# Lecture notes: fitting an antibody to a mixed, charged protein surface

The target is a DUF7668 domain-containing protein from Rhodospirillales, and the binder is an antibody Fv with a heavy chain (HC) and a light chain (LC). The chemical problem is a mixed surface. Greasy target residues such as L67, L73 and L119 lie among acids (D69, D83, D95, D114, D115) and a prominent arginine, R93. A binder must cover the greasy parts while giving each charge a suitable neighbor.

All structures and outcomes here are computed, not measured; whether any design really binds is unknown.

Target sequence: MAKATRFSLSDGERQAIADLVGVLARGAFEDLVRDGRAGRLSAAELKRVIAQYGRRLTELPGSAFDLADCYRLEDKPEKLAIDLPLWTVEDGRSDLTLSLTLQRMGSEIALRIDDLHVL

Starting binder, HC then LC: VH: EVQLVESGGGLVQPDGSLRLSCAVSGYTFSEYYYHNWIRQAPGKGLEWVASVSIGAPPRYNPSVKGRITISRDDSKNTFYLQMNSLRAEDTAVYYCARGENPFSTRKFTVWGQGTLVTVSS VL: DIQLTQSPSSLSASVGDRVTITCRASQSVKDVYFNRLNWYQQKPGKAPKLLIYAADFLQSGVPSRFSGSGSGTDFTLTISSLQPEDFATYYCQQHWNGIYTFGQGTKVEIK

The predicted pose of the binder on its target:
Amino acid sequence: MAKATRFSLSDGERQAIADLVGVLARGAFEDLVRDGRAGRLSAAELKRVIAQYGRRLTELPGSAFDLADCYRLEDKPEKLAIDLPLWTVEDGRSDLTLSLTLQRMGSEIALRIDDLHVL
Amino acid sequence: EVQLVESGGGLVQPDGSLRLSCAVSGYTFSEYYYHNWIRQAPGKGLEWVASVSIGAPPRYNPSVKGRITISRDDSKNTFYLQMNSLRAEDTAVYYCARGENPFSTRKFTVWGQGTLVTVSS
Amino acid sequence: DIQLTQSPSSLSASVGDRVTITCRASQSVKDVYFNRLNWYQQKPGKAPKLLIYAADFLQSGVPSRFSGSGSGTDFTLTISSLQPEDFATYYCQQHWNGIYTFGQGTKVEIK
Repeated sequence: MAKATRFSLSDGERQAIADLVGVLARGAFEDLVRDGRAGRLSAAELKRVIAQYGRRLTELPGSAFDLADCYRLEDKPEKLAIDLPLWTVEDGRSDLTLSLTLQRMGSEIALRIDDLHVL
Repeated sequence: EVQLVESGGGLVQPDGSLRLSCAVSGYTFSEYYYHNWIRQAPGKGLEWVASVSIGAPPRYNPSVKGRITISRDDSKNTFYLQMNSLRAEDTAVYYCARGENPFSTRKFTVWGQGTLVTVSS
Repeated sequence: DIQLTQSPSSLSASVGDRVTITCRASQSVKDVYFNRLNWYQQKPGKAPKLLIYAADFLQSGVPSRFSGSGSGTDFTLTISSLQPEDFATYYCQQHWNGIYTFGQGTKVEIK
């Protein structure tokens, strides 16, 4: 039986994710490490994965979230798991996938990268 | 109704070439689905061959890389598998399949009925 | 790439039996919260049909007697009470880094 329920992101949550992707697209990886959003990943790891992919990341278009796979975990109800394809200047949508955890904390949102890889 | 229909299979000699087609209907082909070829040799299991999508680079099974090209023609709602330098081990039923969007789950929910390719001298 | 090994390669069973099939991955297919492992059923001369995705999510329209379990490298497909239409070959499948692989298949036959 399913361990998670599909879930829709709020406008505020979408904006928080778009802002994080903007930091990635600008190559400001150290900012993500400093504020904890890089999770277990180092700036060097993020840089390496993006460089190896060989495309230039861009900001997310609004339609990018139609492609997101969002789940609320039954054993961790405060957390949302999100898989989101990134977008590139050269190709638009890519198969380079950003995996995120989003935690709702009252009116605040905590956002963390879990992985960045080709899916 | 979503449908995928393969064509272009047949008998071909070793080192020959063949192009398979998968015609798609019932949805907007230019959406961000992953379109795939999966093959099955007689009496054997399933083997993924290649995938294509808008934007993303085509991906290939390492066992066929260099001999096989996947491509798409949005004006015809069709994607293709060009196979060159064919070998006996390429004999199989070739299925086309749609990977569901979002691609993070990459589940194959819609399949064609398959087209047989036989490589025989 | 990640190799998937199914066990057994074949089995014989009667209608009403509980059937279990295993799939072992050569390395973990778990990504943080989700296992990227799917199960398919295939009958002779037919295209495969998706049963289970992400290890334990039942695909829409699939009977509830089918269930999936496991995490990381070891996965199980269970049919709680085998029906006449369940005699088929079953495949596990994963994808990672743009590459898809299938298990070699498990044939379920009438005893």

Binder residues are numbered sequentially along each chain. In the starting model, HC Y32 and HC S53 meet target R93, HC R59 pairs with target D95, and LC Y33 and LC F34 cover target L73. Each trial edits the best design so far.

## Trial 1: HC Y32D/LC D56E

HC Y32, in CDR-H1, lies against target L67, W87 and R93, and its backbone hydrogen-bonds to R93. LC D56, in CDR-L2, only grazes target M1 and A2. The replacements put an acid at HC 32 and lengthen the acid at LC 56.

HC Y32D/LC D56E is likely a setback, and a large one. The model finds no reliable placement for the variant, so there are no new contacts to read. A plausible reason is that aspartate lacks the aromatic surface that tyrosine offers L67 and W87.

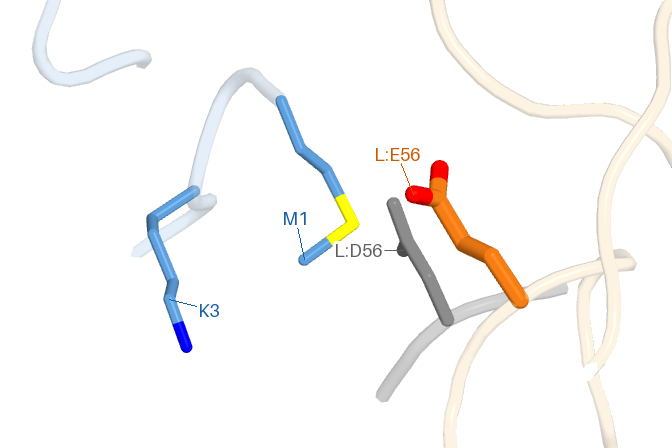
Close-up of LC D56E near target M1 and K3, with the old side chain gray, the new one orange and the target's residues blue. The close-ups each come from a single predicted structure, whose polar contacts are dashed; the discussion ignores those that don't recur across predictions.

## Trial 2: HC Y32D/HC R59H/LC V32K

HC Y32D returns with new partners. HC R59, in CDR-H2, forms a salt bridge with target D95, and LC V32, in CDR-L1, rests on target D114.

HC Y32D/HC R59H/LC V32K binding outlook: likely negative, by a wide margin. Again no dependable pose emerges. Histidine is shorter than arginine and often uncharged, so a weakened pairing with D95 may contribute, but the trial cannot separate the three replacements.

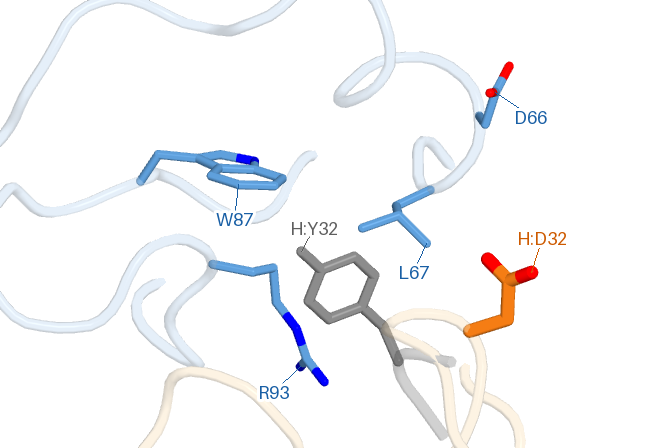
Close-up of HC Y32D, laid onto the earlier design's pose, near target D66, L67, W87 and R93.

## Trial 3: HC G55A/LC Y33V/LC D56H

HC G55 lies at the edge of target D91 and R93. LC Y33 covers target L73 and A81 and hydrogen-bonds to T101. LC D56 still has only its slight contact with M1 and A2.

Binding to the target under HC G55A/LC Y33V/LC D56H is predicted to be severely impaired. The model gives no trustworthy interface. Valine has neither the ring nor the hydroxyl of tyrosine, so the loss of LC Y33 is a reasonable suspect, though not an isolated one.

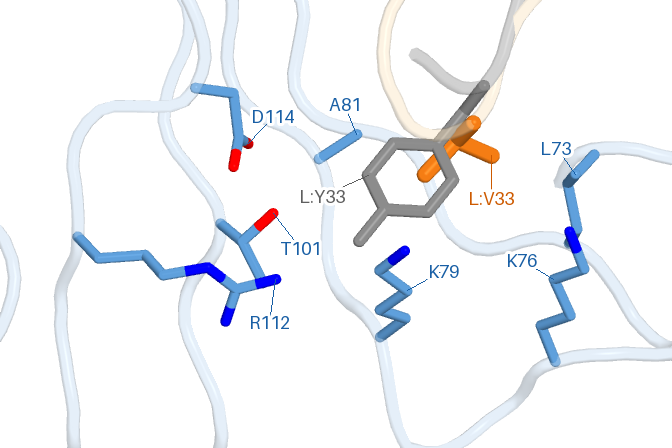
Close-up of LC Y33V, with target L73, K76, K79, A81, T101, R112 and D114.

## Trial 4: HC S53R/LC N97S/LC G98Y

HC S53, in CDR-H2, hydrogen-bonds to target R93. In CDR-L3, LC N97 lightly meets target V118, and LC G98 lightly meets V118 and L119.

It is binding to the target that is assessed for the HC S53R/LC N97S/LC G98Y variant; the variant is predicted to bind far less strongly than the best design so far. No settled pose is available. One likely problem is charge: HC S53R brings an arginine toward the target's own R93.

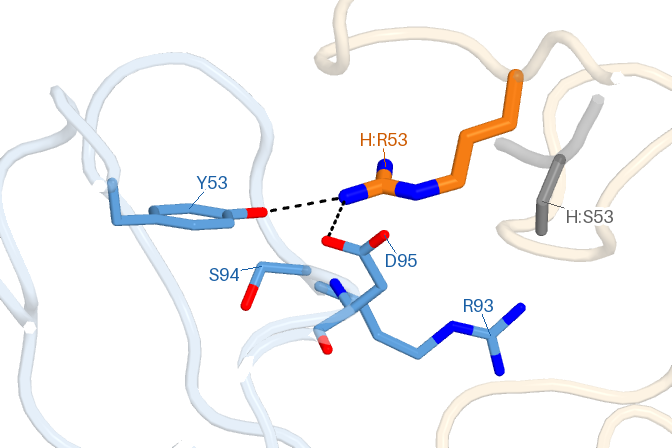
Close-up of HC S53R, with target Y53, R93, S94 and D95.

## Trial 5: HC P102A/LC D56H

HC P102, in CDR-H3, has a marginal contact with target R6 and D69. LC D56H is tried again, now without the other replacements of trial 3.

Variant HC P102A/LC D56H -> predicted affinity gain, a plain one. Both replacements are carried forward. HC A102 now brushes target Y71, while LC H56 lies against M1. Elsewhere, HC F103 reaches A4 and LC R36 hydrogen-bonds to H117. Histidine's larger ring may suit M1 better than a small acid does, but the gain belongs to the pair.

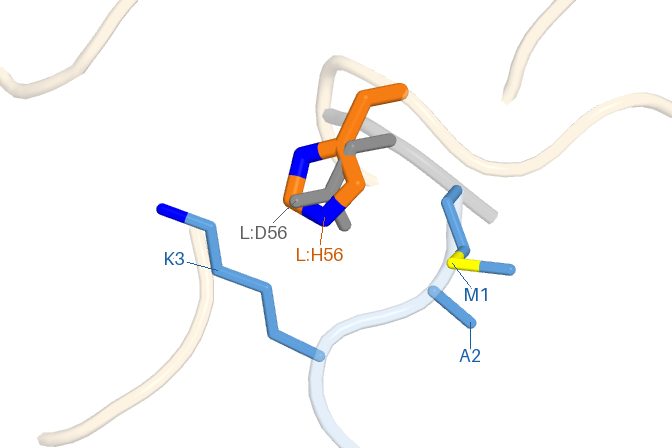
Close-up of LC D56H, with target M1, A2 and K3.

## Trial 6: HC A56V/HC N101R

HC A56, in CDR-H2, touches target D95. HC N101, in CDR-H3, skims target D69 and L119.

HC A56V/HC N101R is likely an improvement, again a plain one, and both replacements are carried forward. HC V56 covers S94 as well as D95, and HC R101 lies along L67. The backbones of HC F103 and HC S104 now hydrogen-bond to D69, though HC F103 gives up its packing against A4 and Y71. The longer side chain at HC 101 probably helps by reaching more of the target.

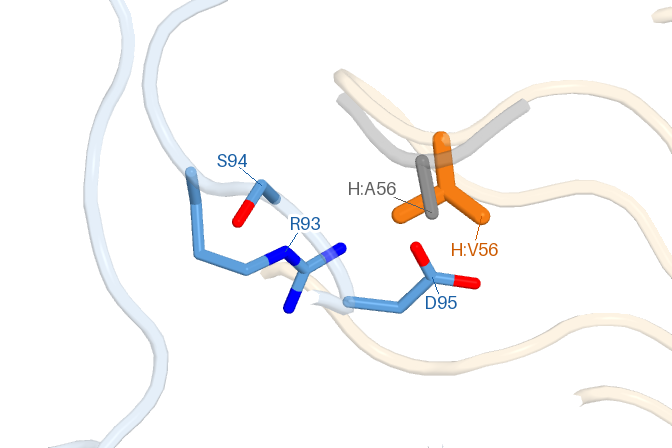
Close-up of HC A56V, with target R93, S94 and D95.

## Trial 7: HC Y32K/HC R101L

HC Y32 still meets target L67, W87 and R93, with its backbone bonded to R93. HC R101 lies along L67.

HC Y32K/HC R101L binding outlook: likely negative, by a large margin. HC K32 keeps only a faint contact with L67, while HC L101 rests on D69 and L119. HC E31 takes over contacts with L67 and R93, evidently without making up the loss. Lysine lacks tyrosine's aromatic face, which may explain part of the result.

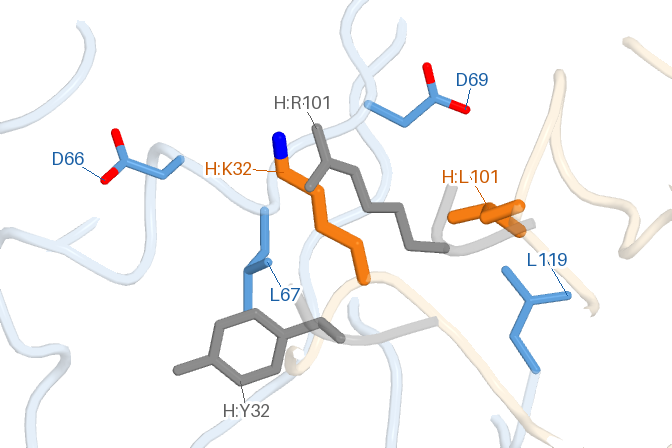
Close-up of HC Y32K and HC R101L, with the old binder laid onto the new pose, near target D66, L67, D69 and L119.

## Trial 8: HC S53Q/LC W96Q

HC S53 hydrogen-bonds to target R93. LC W96, in CDR-L3, covers target H117 and L119.

Binding to the target under HC S53Q/LC W96Q is predicted to be severely impaired. HC Q53 only skims R93, and LC Q96 has no lasting target contact. HC Y32 also loses L67 and R93. Replacing a broad aromatic ring with a smaller polar chain likely uncovers the surface around L119, but HC S53Q may share the blame.

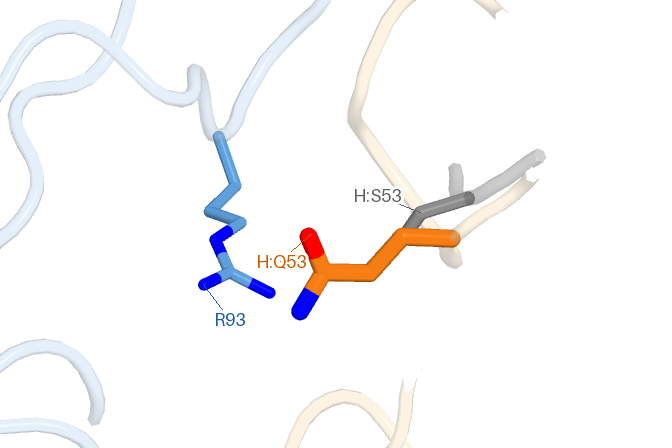
Close-up of HC S53Q, with target R93.

## Trial 9: HC S53R/LC H95R

HC S53R returns with a different partner. LC H95, in CDR-L3, lies on target L119, and its side chain hydrogen-bonds to that residue's backbone.

It is binding to the target that is assessed for the HC S53R/LC H95R variant; the variant is predicted to bind far less strongly than the best design so far. The model cannot place it with confidence. As in trial 4, like charge between HC R53 and target R93 is a plausible cause.

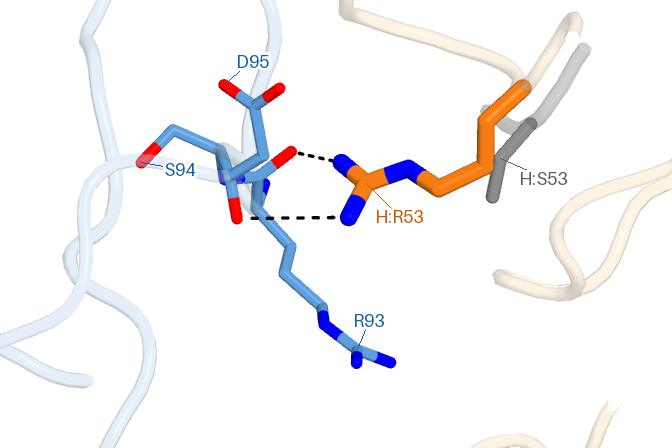
Close-up of HC S53R, with target R93, S94 and D95.

## Trial 10: HC F103T/HC R106Y

HC F103, in CDR-H3, packs against target P85, T97 and L119, and its backbone bonds to D69. HC R106 makes slight contact with L119.

Variant HC F103T/HC R106Y -> predicted affinity loss, a large one. HC T103 keeps the backbone bond to D69, adds one to Y71 and touches Y71. HC Y106 hydrogen-bonds to R93, but HC R101 leaves L67. Threonine is much smaller than phenylalanine and probably covers too little surface.

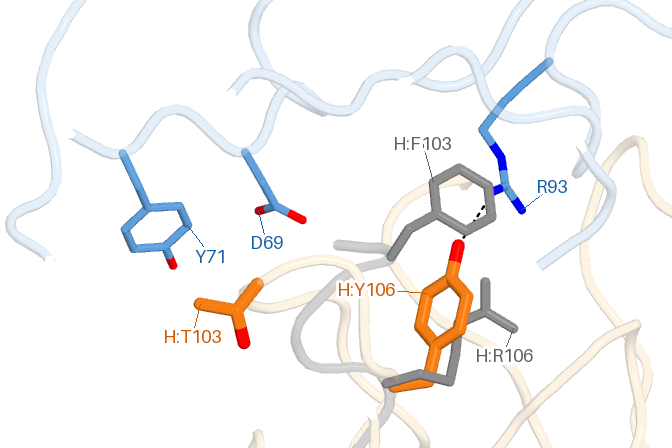
Close-up of HC F103T and HC R106Y, with the old binder laid onto the new pose, near target D69, Y71 and R93.

## Trial 11: HC Y32K/HC Y34R/LC W96R

HC Y32 and HC Y34 both lie against target R93, and LC W96 covers H117 and L119. All three aromatic residues become basic.

HC Y32K/HC Y34R/LC W96R is likely a setback, and a large one. No convincing pose remains. Two new positive charges close to R93 would be expected to repel it.

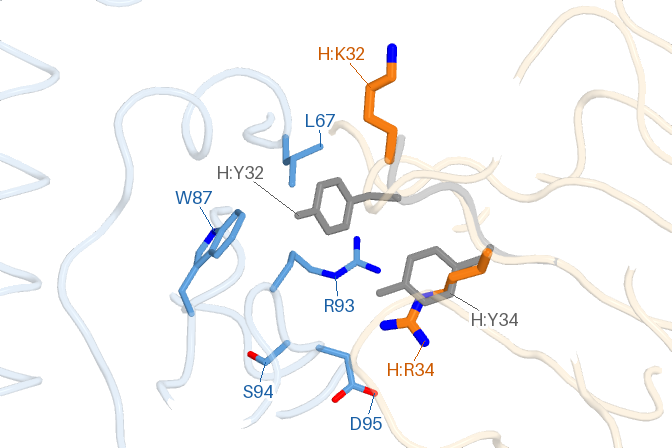
Close-up of HC Y34R and HC Y32K, laid onto the earlier design's pose, near target L67, W87, R93, S94 and D95.

## Trial 12: HC A102R/LC Y33R/LC F57N

HC A102 grazes target L67 and D69. LC Y33 covers L73 and A81 and bonds to T101. LC F57, in CDR-L2, rests on A4.

HC A102R/LC Y33R/LC F57N binding outlook: likely neutral, so the best design so far stands unchanged. HC R102 pairs with D69 but sits near the like-charged R6. LC R33 forms salt bridges with D83 and D114, while LC N57 loses steady contact. The new charge pairs may offset the lost aromatic contacts.

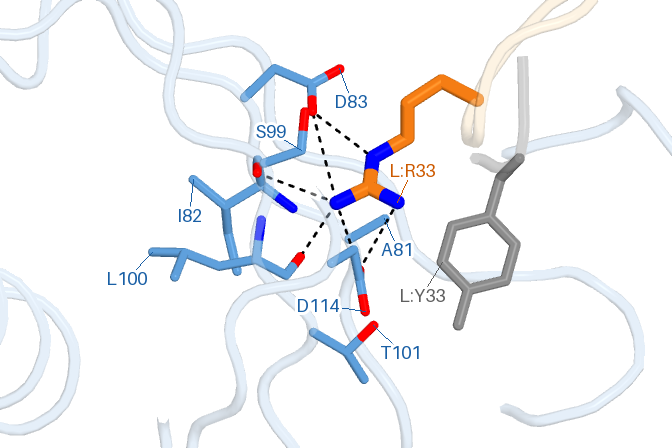
Close-up of LC Y33R, with target A81, I82, D83, S99, L100, T101 and D114.

## Trial 13: HC F103Q/LC D31T/LC N35D

HC F103 packs on target P85, T97 and L119. LC D31 hydrogen-bonds to H117 but sits near the like-charged D83 and D115. LC N35 has no steady target contact.

Binding to the target under HC F103Q/LC D31T/LC N35D is predicted to be preserved, and nothing is carried forward. HC Q103 keeps its backbone bond to D69 and covers L84, P85 and T97. LC T31 makes only light contacts, and LC D35 makes none. Glutamine is long enough to retain much of the packing, which may explain the small effect.

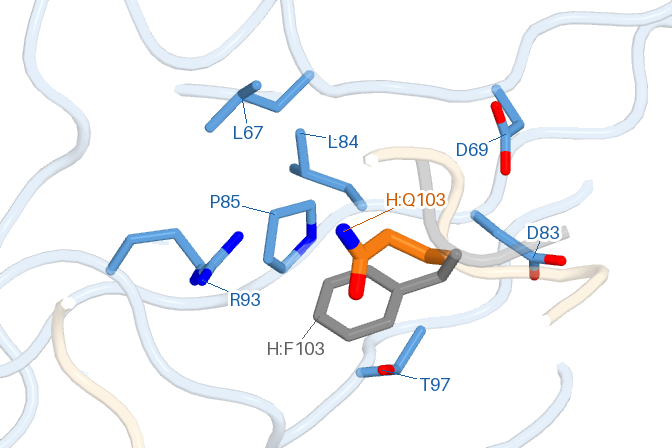
Close-up of HC F103Q, with target L67, D69, D83, L84, P85, R93 and T97.

## Trial 14: HC K107I/LC D31L/LC F34W

HC K107 has no steady target contact. LC D31 still faces target D83 and D115, and LC F34 packs on A4, Y71 and A81.

It is binding to the target that is assessed for the HC K107I/LC D31L/LC F34W variant; the variant is predicted to bind more strongly than the best design so far, by a plain margin. All three replacements are carried forward. The pose shifts: LC W34 adds L73 to its contacts, LC L31 touches D115, and HC E31 takes over from HC Y32 at R93. Tryptophan's larger aromatic surface is a likely contributor, though its share is not isolated.

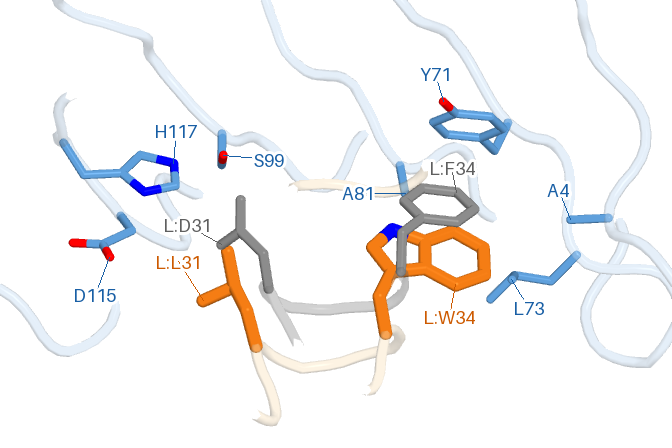
Close-up of LC F34W and LC D31L, with target A4, Y71, L73, A81, S99, D115 and H117.

## Trial 15: HC G55K/LC Y33T

HC G55 lies at the edge of target D91 and R93. LC Y33 covers L73 and A81 and bonds to T101.

Variant HC G55K/LC Y33T -> predicted affinity loss, a large one. HC K55 only brushes R93, and LC T33 keeps L73 but loses A81 and T101. LC H56 also leaves M1. Threonine probably covers too little of the surface that tyrosine fills.

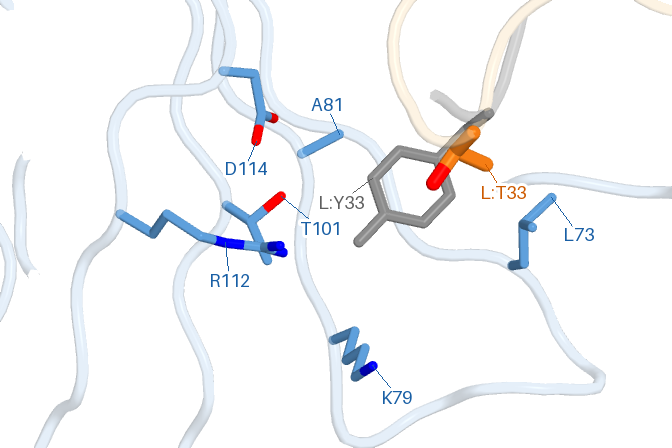
Close-up of LC Y33T, with target L73, K79, A81, T101, R112 and D114.

## Trial 16: HC F103V/LC H95L

In the shifted pose, HC F103 packs on target Y71 and its backbone bonds there too. LC H95 packs on L119.

HC F103V/LC H95L is likely a setback, of plain size. Both new residues keep the listed contacts of the old ones, so these do not explain the result. The losses lie elsewhere: HC R106 no longer pairs with D95, and HC R59 and LC N97 lose V118. Valine's smaller size may loosen the fit.

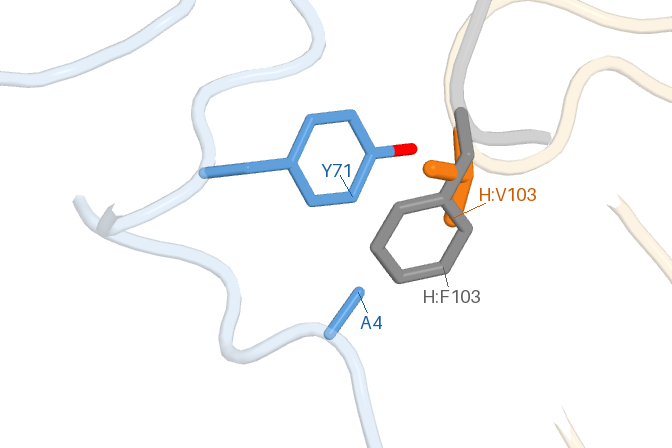
Close-up of HC F103V, with target A4 and Y71.

## Trial 17: HC S104W/LC F57D

HC S104, in CDR-H3, hydrogen-bonds to target D83 through both backbone and side chain. LC F57 rests on A2.

HC S104W/LC F57D binding outlook: likely negative, by a plain margin. HC W104 spreads over A81, I82, D83, S99 and D114, but both bonds to D83 disappear. LC D57 just reaches K3. The extra bulk probably does not repay the lost polar contacts.

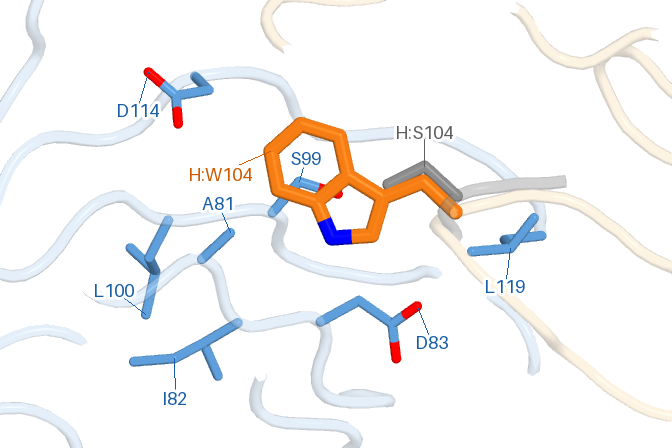
Close-up of HC S104W, with target A81, I82, D83, S99, L100, D114 and L119.

## The overall best design

The overall best is the design from trial 14, predicted to be far better than the start. It carries HC A56V, N101R, P102A and K107I, with LC D31L, F34W and D56H.

Final binder, HC then LC: VH: EVQLVESGGGLVQPDGSLRLSCAVSGYTFSEYYYHNWIRQAPGKGLEWVASVSIGVPPRYNPSVKGRITISRDDSKNTFYLQMNSLRAEDTAVYYCARGERAFSTRIFTVWGQGTLVTVSS VL: DIQLTQSPSSLSASVGDRVTITCRASQSVKLVYWNRLNWYQQKPGKAPKLLIYAAHFLQSGVPSRFSGSGSGTDFTLTISSLQPEDFATYYCQQHWNGIYTFGQGTKVEIK

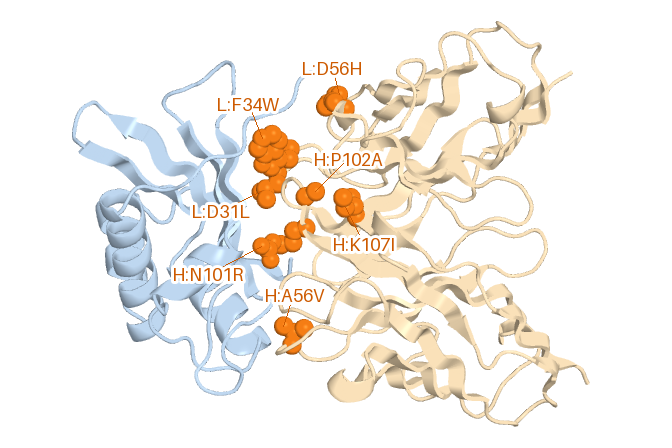
The whole final complex, with the target pale blue, the binder pale orange and the side chains that differ from the start shown as orange spheres.

## What this target wants from a binder

The predictions favor aromatic side chains over the target's greasy patches. LC W34 covers A4, Y71, L73 and A81, beside LC Y33. Valine or threonine at LC 33 accompanies large losses; arginine is tolerated in one combination, where it finds acids to pair with. HC 103 favors a sizeable side chain: glutamine roughly holds level, while threonine and valine appear in losing combinations. LC W96 also seems worth keeping near L119.

Around target R93, the predictions favor a small polar residue at HC 53 and tyrosine at HC 32. Every replacement tried at either position comes with a large loss, always in company. Added positive charge here looks especially risky.

The target's acids want basic or hydrogen-bonding partners: in the final model, HC R59 and R106 pair with D95, HC R101 with D69, and HC S104 bonds to D83. At LC 31, near D83 and D115, leucine belongs to a winning combination, but threonine brings no gain in its own, so removing the acid is only a tentative lesson. HC V56 against S94 and D95, and LC H56 against M1, are smaller supporting choices, each credited only alongside its partners.